# Nanobody mutations at a helix and strand site on a Pigmentiphaga surface antigen

This site on the surface antigen domain-containing protein from Pigmentiphaga posed a mixed chemical problem. A binder had to cover nonpolar side chains on helices, satisfy hydrogen-bonding groups along neighboring strands and accommodate the charges around them. Structures and outcomes were all computed rather than measured, with each effect on binding inferred from a predicted complex and the rating of its interface.

Target sequence: MKKLVLALGLAGCCTSAFAQPQSAPTREEATQALQNAMQREIQTMNDRQGFDGPAATGVAKSLQVRSLDNCQATGGQGVVCDVTTSADVRGSRREGVNRYEFYQQAGRWEARLPAS

Starting nanobody sequence: QVQLQESGGGLVQAGGSLRLSCAASGGTSRLGNMAWFRQAPGKAREFAAGIDLFPGLTDYEDSVKGRFTISRDNAKNTMYLQMNSLKPEDTAVYYCAALSVLDISPVRKPSGFQYWGKGTQVTVSS

Predicted starting complex, target first:
């Protein structure tokens, strides 16, 4: 009797250690997703005249998610959140808020701008 | 063709507030960087505030930091400039500017922008 109660308790406690892990990324997961998304965008722009790829890469690598707010499911497996970010730009820490869609692909969180 | 239309300018007493809007219409692609420039009488058009599309970072000219707040609503293709604690030195025509391509580094030069509004007058009386 006591052994079964203990096993059931552990099984119940092992689900969803994160606040709604199926519905939204953590700050760290969102940071990685946005950094990766920015680097993909930078690659599409590297041959554009006047584009400073190294500077843009520096901004992307310094980016951190400060908060995710007002997260809403998209009806698929994605979630759209108001995301506060900060990054270093030319030696100054700058902050911004934007809406991003987060979704999982190949076992990791990805980010993109929401569809219009 | 992308068209930009400013609104919200006017006459206000020193210490007051105004909120400018820039609505974008036309075109087939998302606007990347957007910015507000201003031109006082007899002066060159100068950067005031900018915001990128991705990741949405803001940039301010030193004289407006802490008083002006730029924001955008990408669903409406609209950018805003909240101007608080206005001074007579803020008197200018304010222009909305935009790029159609993404540029993650903030752009401060007028020559870096493709599209321009016609401007809205802001007058701050002492």
């Amino acid at each position: 009797m006591k052994k079964l109660v203990l096993a059931l308790g552990l099984a119940g406690c092992c689900t969803s250690a994160f606040a709604q892990p199926q519905s939204a990324p953590t700050r760290e997961e969102a940071t990685q997703a946005l950094q990766n998304a920015m680097q993909r965008e930078i690659q599409t722009m590297n041959d554009r005249q006047g584009f400073d790829g190294p500077a843009a890469t520096g901004v992307a690598k310094s980016l951190q998610v400060r908060s995710l707010d007002n997260c809403q499911a998209t009806g698929g497996q994605g979630v759209v959140c108001d995301v506060t970010t900060s990054a270093d730009v030319r030696g100054s820490r700058r902050e911004g808020v934007n809406r991003y869609e987060f979704y999982q692909q190949a076992g990791r969180w990805e980010a993109r701008l929401p569809a219009s | 063709q992308v068209q930009l239309q400013e609104s919200g300018g006017g006459l206000v007493q020193a210490g007051g507030s105004l909120r400018l809007s820039c609505a974008a219409s036309g075109g087939t692609s998302r606007l990347g960087n957007m910015a507000w420039f201003r031109q006082a009488p007899g002066k060159a058009r100068e950067f005031a505030a900018g915001i990128d599309l991705f990741p949405g970072l803001t940039d301010y000219e030193d004289s407006v930091k802490g008083r002006f707040t730029i924001s955008r609503d990408n669903a409406k293709n609209t950018m805003y400039l909240q101007m608080n604690s206005l001074k007579p030195e803020d008197t200018a025509v304010y222009y909305c500017a935009a790029l159609s391509v993404l540029d993650i580094s903030p752009v401060r030069k007028p020559s870096g922008f493709q599209y321009w509004g016609k401007g809205t007058q802001v007058t701050v009386s002492s």

Numbering is sequential along each chain and follows no antibody scheme. All mutations were in the nanobody, and each variant was compared with the baseline, the best design up to that point.

## CDR2 and CDR3 across the helices and strands

The first variant combined F54I, S105T and P106F, and it ranked far worse than the starting design. Binder F54 had rested against target L34, A37, M38, E41 and Y100, and binder P106 against target V89, while binder S105 made only glancing contact. The variant could not be placed reliably. Losing the aromatic ring at position 54 may have mattered, but the three effects could not be separated.

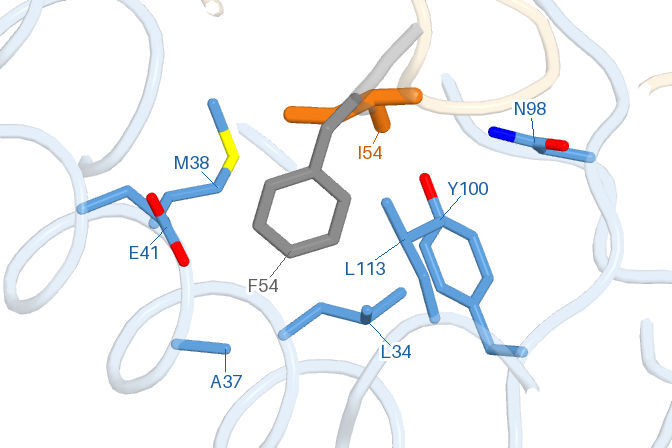
F54I is shown with the variant laid onto the earlier pose, the old side chain gray, the new one orange and target residues including M38, E41 and Y100 blue. Each close-up shows one of several predicted models, with close polar atoms joined by dashes; the text goes by what most predictions agree on, which may be fewer bonds.

G56N was predicted to destabilize the complex. The glycine had skimmed the target strand from E95 to N98, along with target Y100, and the asparagine variant had no dependable binding geometry. There may have been little room for a side chain, or the loop may have needed a conformation that glycine adopts more easily.

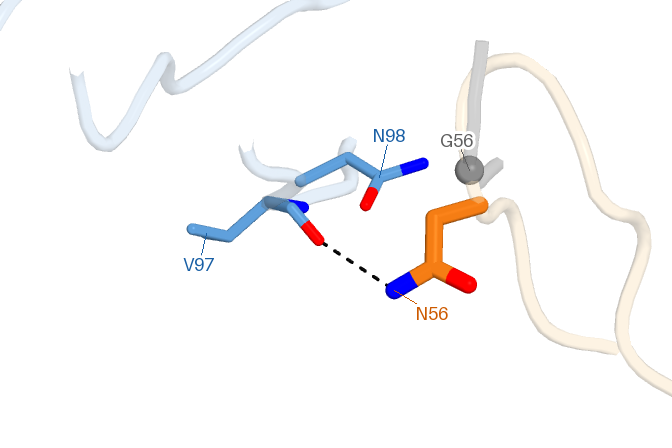
G56N is shown beside target V97 and N98.

A variant carrying L53M, L102V and D103G scored below the baseline. Binder L53 had contacted target L113 and formed a backbone hydrogen bond to target N98. Binder L102 had lain against target E41 and M45, with binder D103 grazing target M45 and R48. The new pose was uncertain, no single mutation could be blamed, and the starting design remained the baseline.

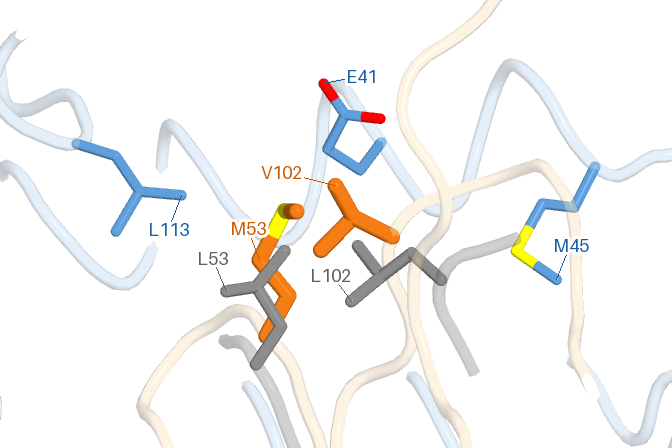
L53M and L102V are shown with target E41, M45 and L113.

S105P was expected to give a stronger binder and became the baseline. Serine had only brushed target A55 and R90, whereas proline packed against target V89, although binder L102 lost contact with target E41. The nonpolar ring plausibly suited the valine and may also have stiffened CDR3.

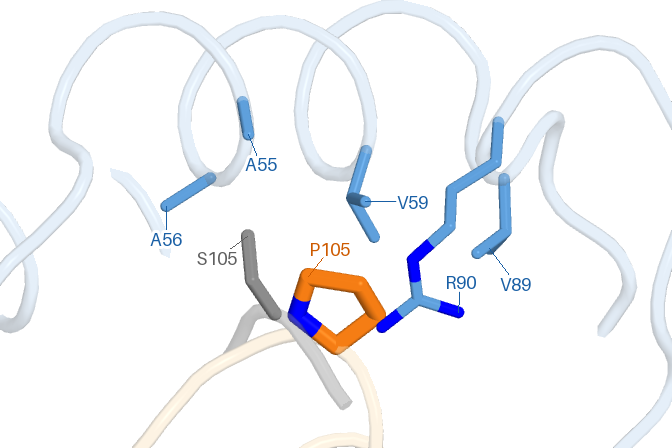
S105P is shown near target A55, V89 and R90.

Together, P55D, G56I and R108D were expected to hurt greatly. Binder P55 had contacted target M38 and L63, with a backbone hydrogen bond to target Y100. Binder G56 had bordered the strand, and binder R108 had sat near the like charges of target R90 and R94. No trustworthy pose emerged. Any relief of repulsion may have been outweighed by a carboxylate in nonpolar surroundings or by bulk in place of glycine.

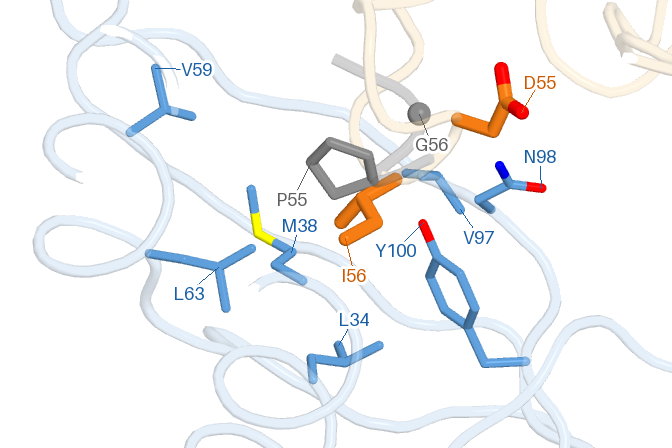
G56I and P55D are shown with target M38, L63, V97 and Y100.

## CDR3 between the helices and adjoining loops

P105Y scored far below the baseline. It removed the proline that met target V89, and the resulting complex could not be modelled with confidence. Tyrosine may have been too large for this corner, and it lacked proline's backbone constraint.

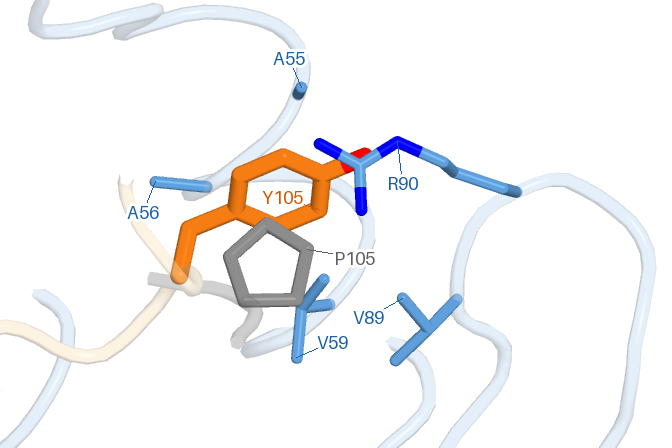
P105Y is shown among target A56, V59, V89 and R90.

The combination of D59N, I104T and P105H was expected to be a much weaker binder. In the baseline, binder D59 formed salt bridges with target R90 and R94, binder I104 covered target M38, M45, A56 and V59, and binder P105 met target V89. The variant's placement was unresolved. The lost charge, the more polar threonine or the missing proline could each have contributed.

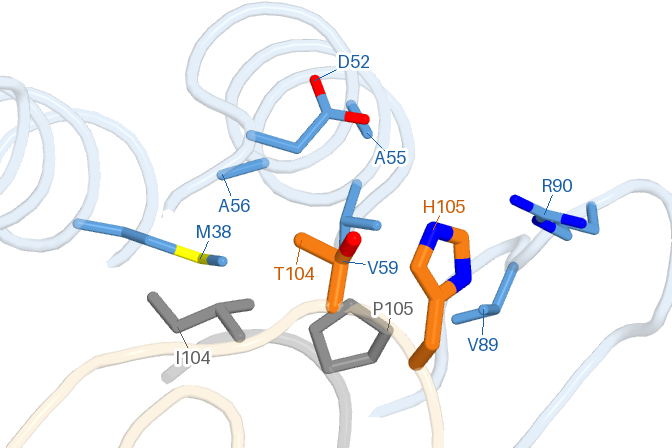
I104T and P105H are shown with target M38, A56, V59 and V89.

L102W ranked about level with the baseline and was not kept. Leucine had contacted target M45 and made a backbone hydrogen bond to target R48. Tryptophan spread over target M38, E41, I42 and M45, but binder I104 lost target M38, suggesting that the larger ring traded one contact for another.

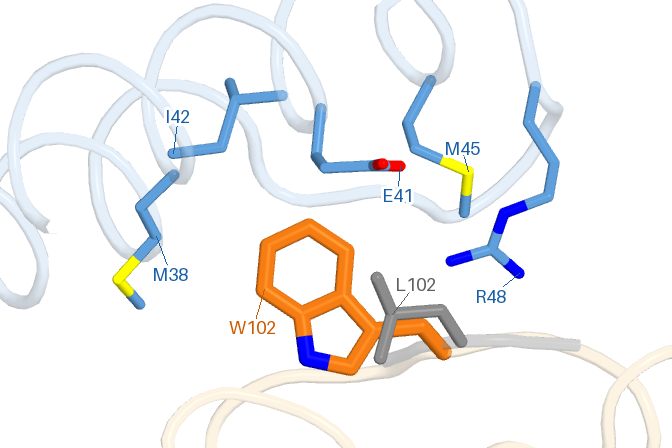
L102W is shown against target M38, E41, I42 and M45.

V101I was expected to make little difference, so valine stayed. Both side chains leaned on target R48, and the extra carbon found no new partner.

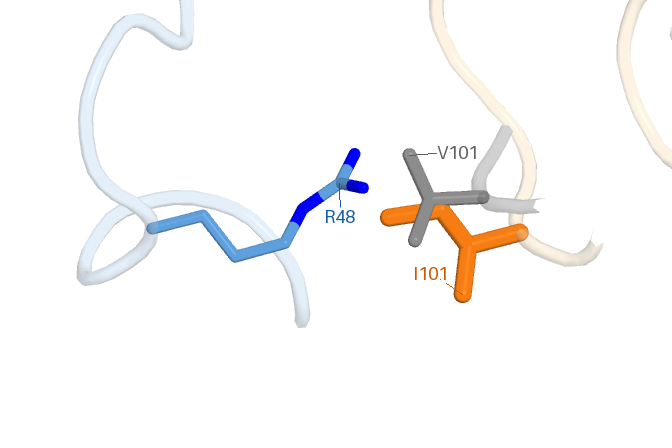
V101I is shown next to target R48.

## CDR2 where helix meets strand

P55L was predicted to stabilize the complex and was carried forward with S105P. Leucine retained the contacts with target M38 and L63. The backbone hydrogen bond from position 55 to target Y100 disappeared, while the backbone of binder F54 gained bonds to target N98 and Y100. Binder L57 left target A87, and binder T58 lost its hydrogen bonds to target E95. Removing proline may have let the loop settle differently while keeping its nonpolar cover.

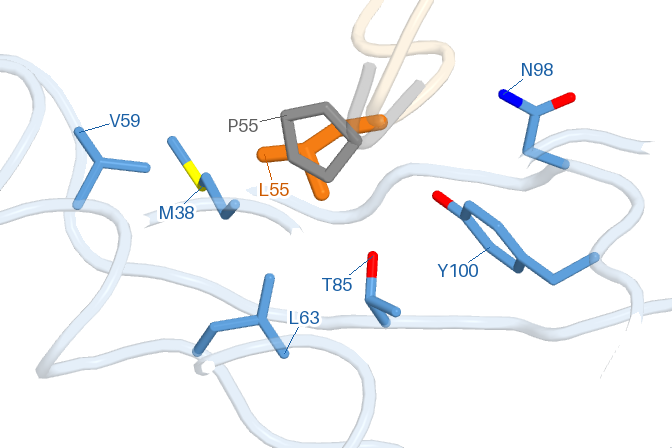
P55L is shown with target M38, L63, N98 and Y100.

L57N ranked far worse than this new baseline. Leucine had lain along target R94, and no reliable pose was found with asparagine. Arginine offers a nonpolar stem as well as a charged tip, and a short polar amide may have matched that stem poorly.

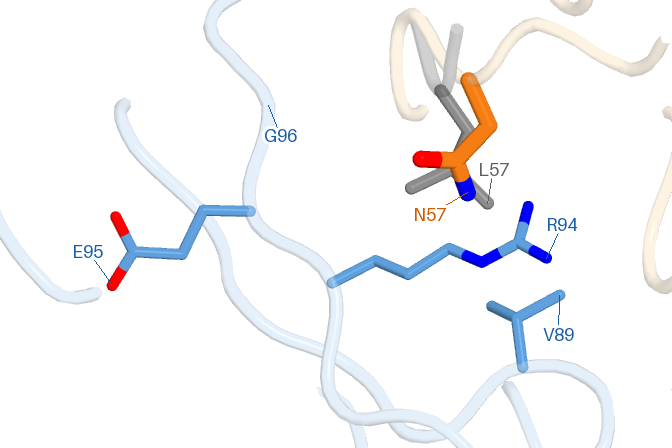
L57N is shown near target V89, R94 and E95.

L57I scored above the baseline and was adopted. Isoleucine contacted target R94 as leucine had. Elsewhere, binder I104 gained target V89 but lost target M38, binder L53 lost target L113, and binder D103 lost a salt bridge to target R48. These exchanges did not clearly explain the gain.

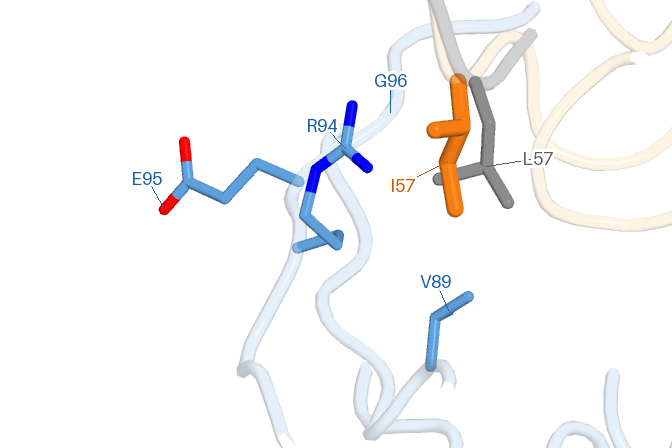
L57I is shown alongside target V89, R94, E95 and G96.

L55F was predicted to destabilize the complex severely. Leucine had contacted target M38 and L63 and shared a backbone hydrogen bond with target V97. Phenylalanine instead met target A37, M38 and E41, with a backbone bond to target Y100, and the nanobody shifted. Binder F54 lost target M38 and E41 and reached target R112, while binder I57 left target R94. Binder D59 gained a salt bridge to target R90, but binder K65 approached the like charge of target R94. The new ring appeared to displace its aromatic neighbor.

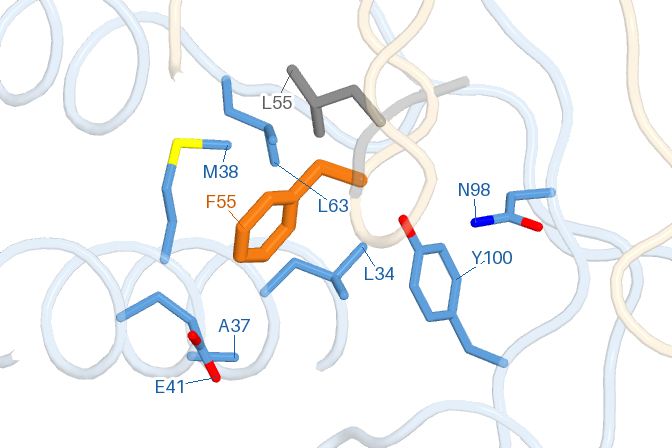
L55F is shown among target A37, M38, E41 and L63.

With F54L alone, the nanobody was expected to be a far weaker binder. The backbone hydrogen bonds to target N98 and Y100 survived, but packing against target A37, M38, E41 and L113 was lost. Leucine apparently could not span the surface covered by the broad, flat ring.

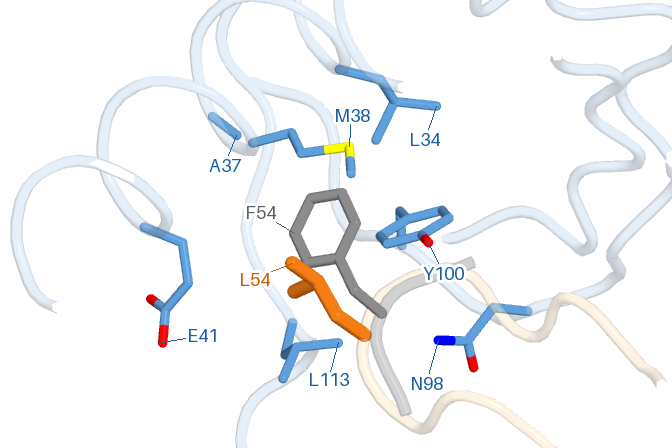
F54L is shown with target A37, M38, E41 and L113.

I57F ranked worse, and isoleucine was retained. The ring extended beyond target R94 to target A87, V89, E95 and G96, but binder L55 lost its backbone hydrogen bond with target V97. The wider contact may have come at the expense of the loop's fit along the strand.

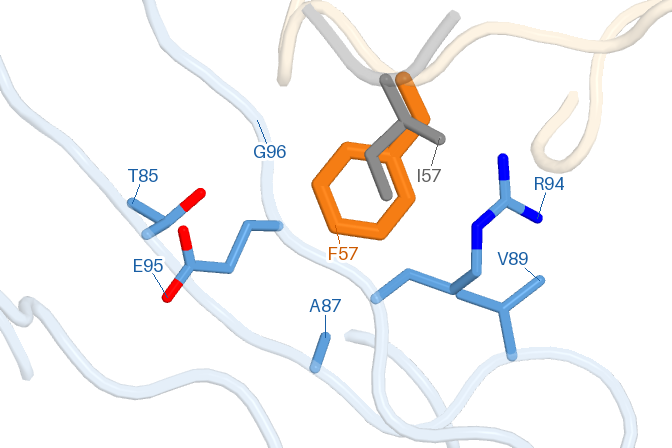
I57F is shown beside target A87, V89, R94, E95 and G96.

## The CDRs around the polar target loop and strand

S29R, L53T and V101S were jointly expected to help, and all three entered the baseline. Binder S29 had lacked a consistent partner, whereas R29 formed a salt bridge with target D47. Binder T53 preserved the backbone hydrogen bond to target N98. Binder S101 kept valine's contacts with target R48 and F51 and added target N46. Binder R30 and L99 gained contacts with target M45 and R48, respectively, and binder S100 hydrogen-bonded to target D47, while binder L102 lost target M45. Better polar matching to this loop was a plausible cause, although no mutation was tested alone.

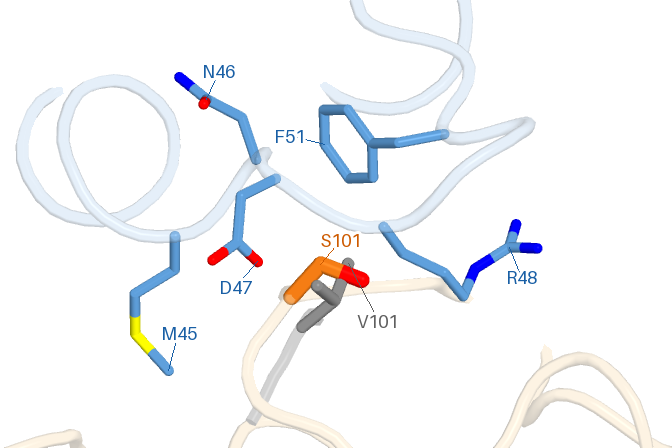
V101S is shown with target N46, D47, R48 and F51.

## The whole interface

This last variant was the best overall and ranked far better than the starting design, with a confidently predicted interface. It carried S29R, L53T, P55L, L57I, V101S and S105P.

Final nanobody sequence: QVQLQESGGGLVQAGGSLRLSCAASGGTRRLGNMAWFRQAPGKAREFAAGIDTFLGITDYEDSVKGRFTISRDNAKNTMYLQMNSLKPEDTAVYYCAALSSLDIPPVRKPSGFQYWGKGTQVTVSS

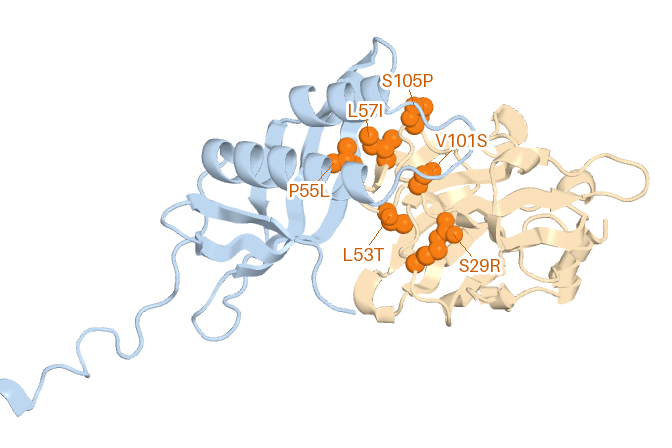
The final complex is shown with the target pale blue, the binder pale orange and side chains that differ from the start as orange spheres.

The predictions favored a nonpolar CDR2 core with closely specified shapes. This meant phenylalanine at binder position 54 against target A37, M38 and E41, leucine at 55 against target M38 and L63, glycine at 56, and isoleucine at 57 along target R94. Backbone hydrogen bonds tied this loop to target V97, N98 and Y100.

In CDR3, the predictions favored proline at binder position 105 against target V89, beside nonpolar binder I104. At the rim, the preferred design paired binder R29, R30 and D103 with target D47, E41 and R48, respectively, although the separate value of these salt bridges was not established.

Extra bulk at binder position 101 or 102 brought no predicted benefit. The predictions argued against shrinking binder F54 to leucine, placing asparagine at 56 or 57, and adding aromatic rings at 55, 57 or 105.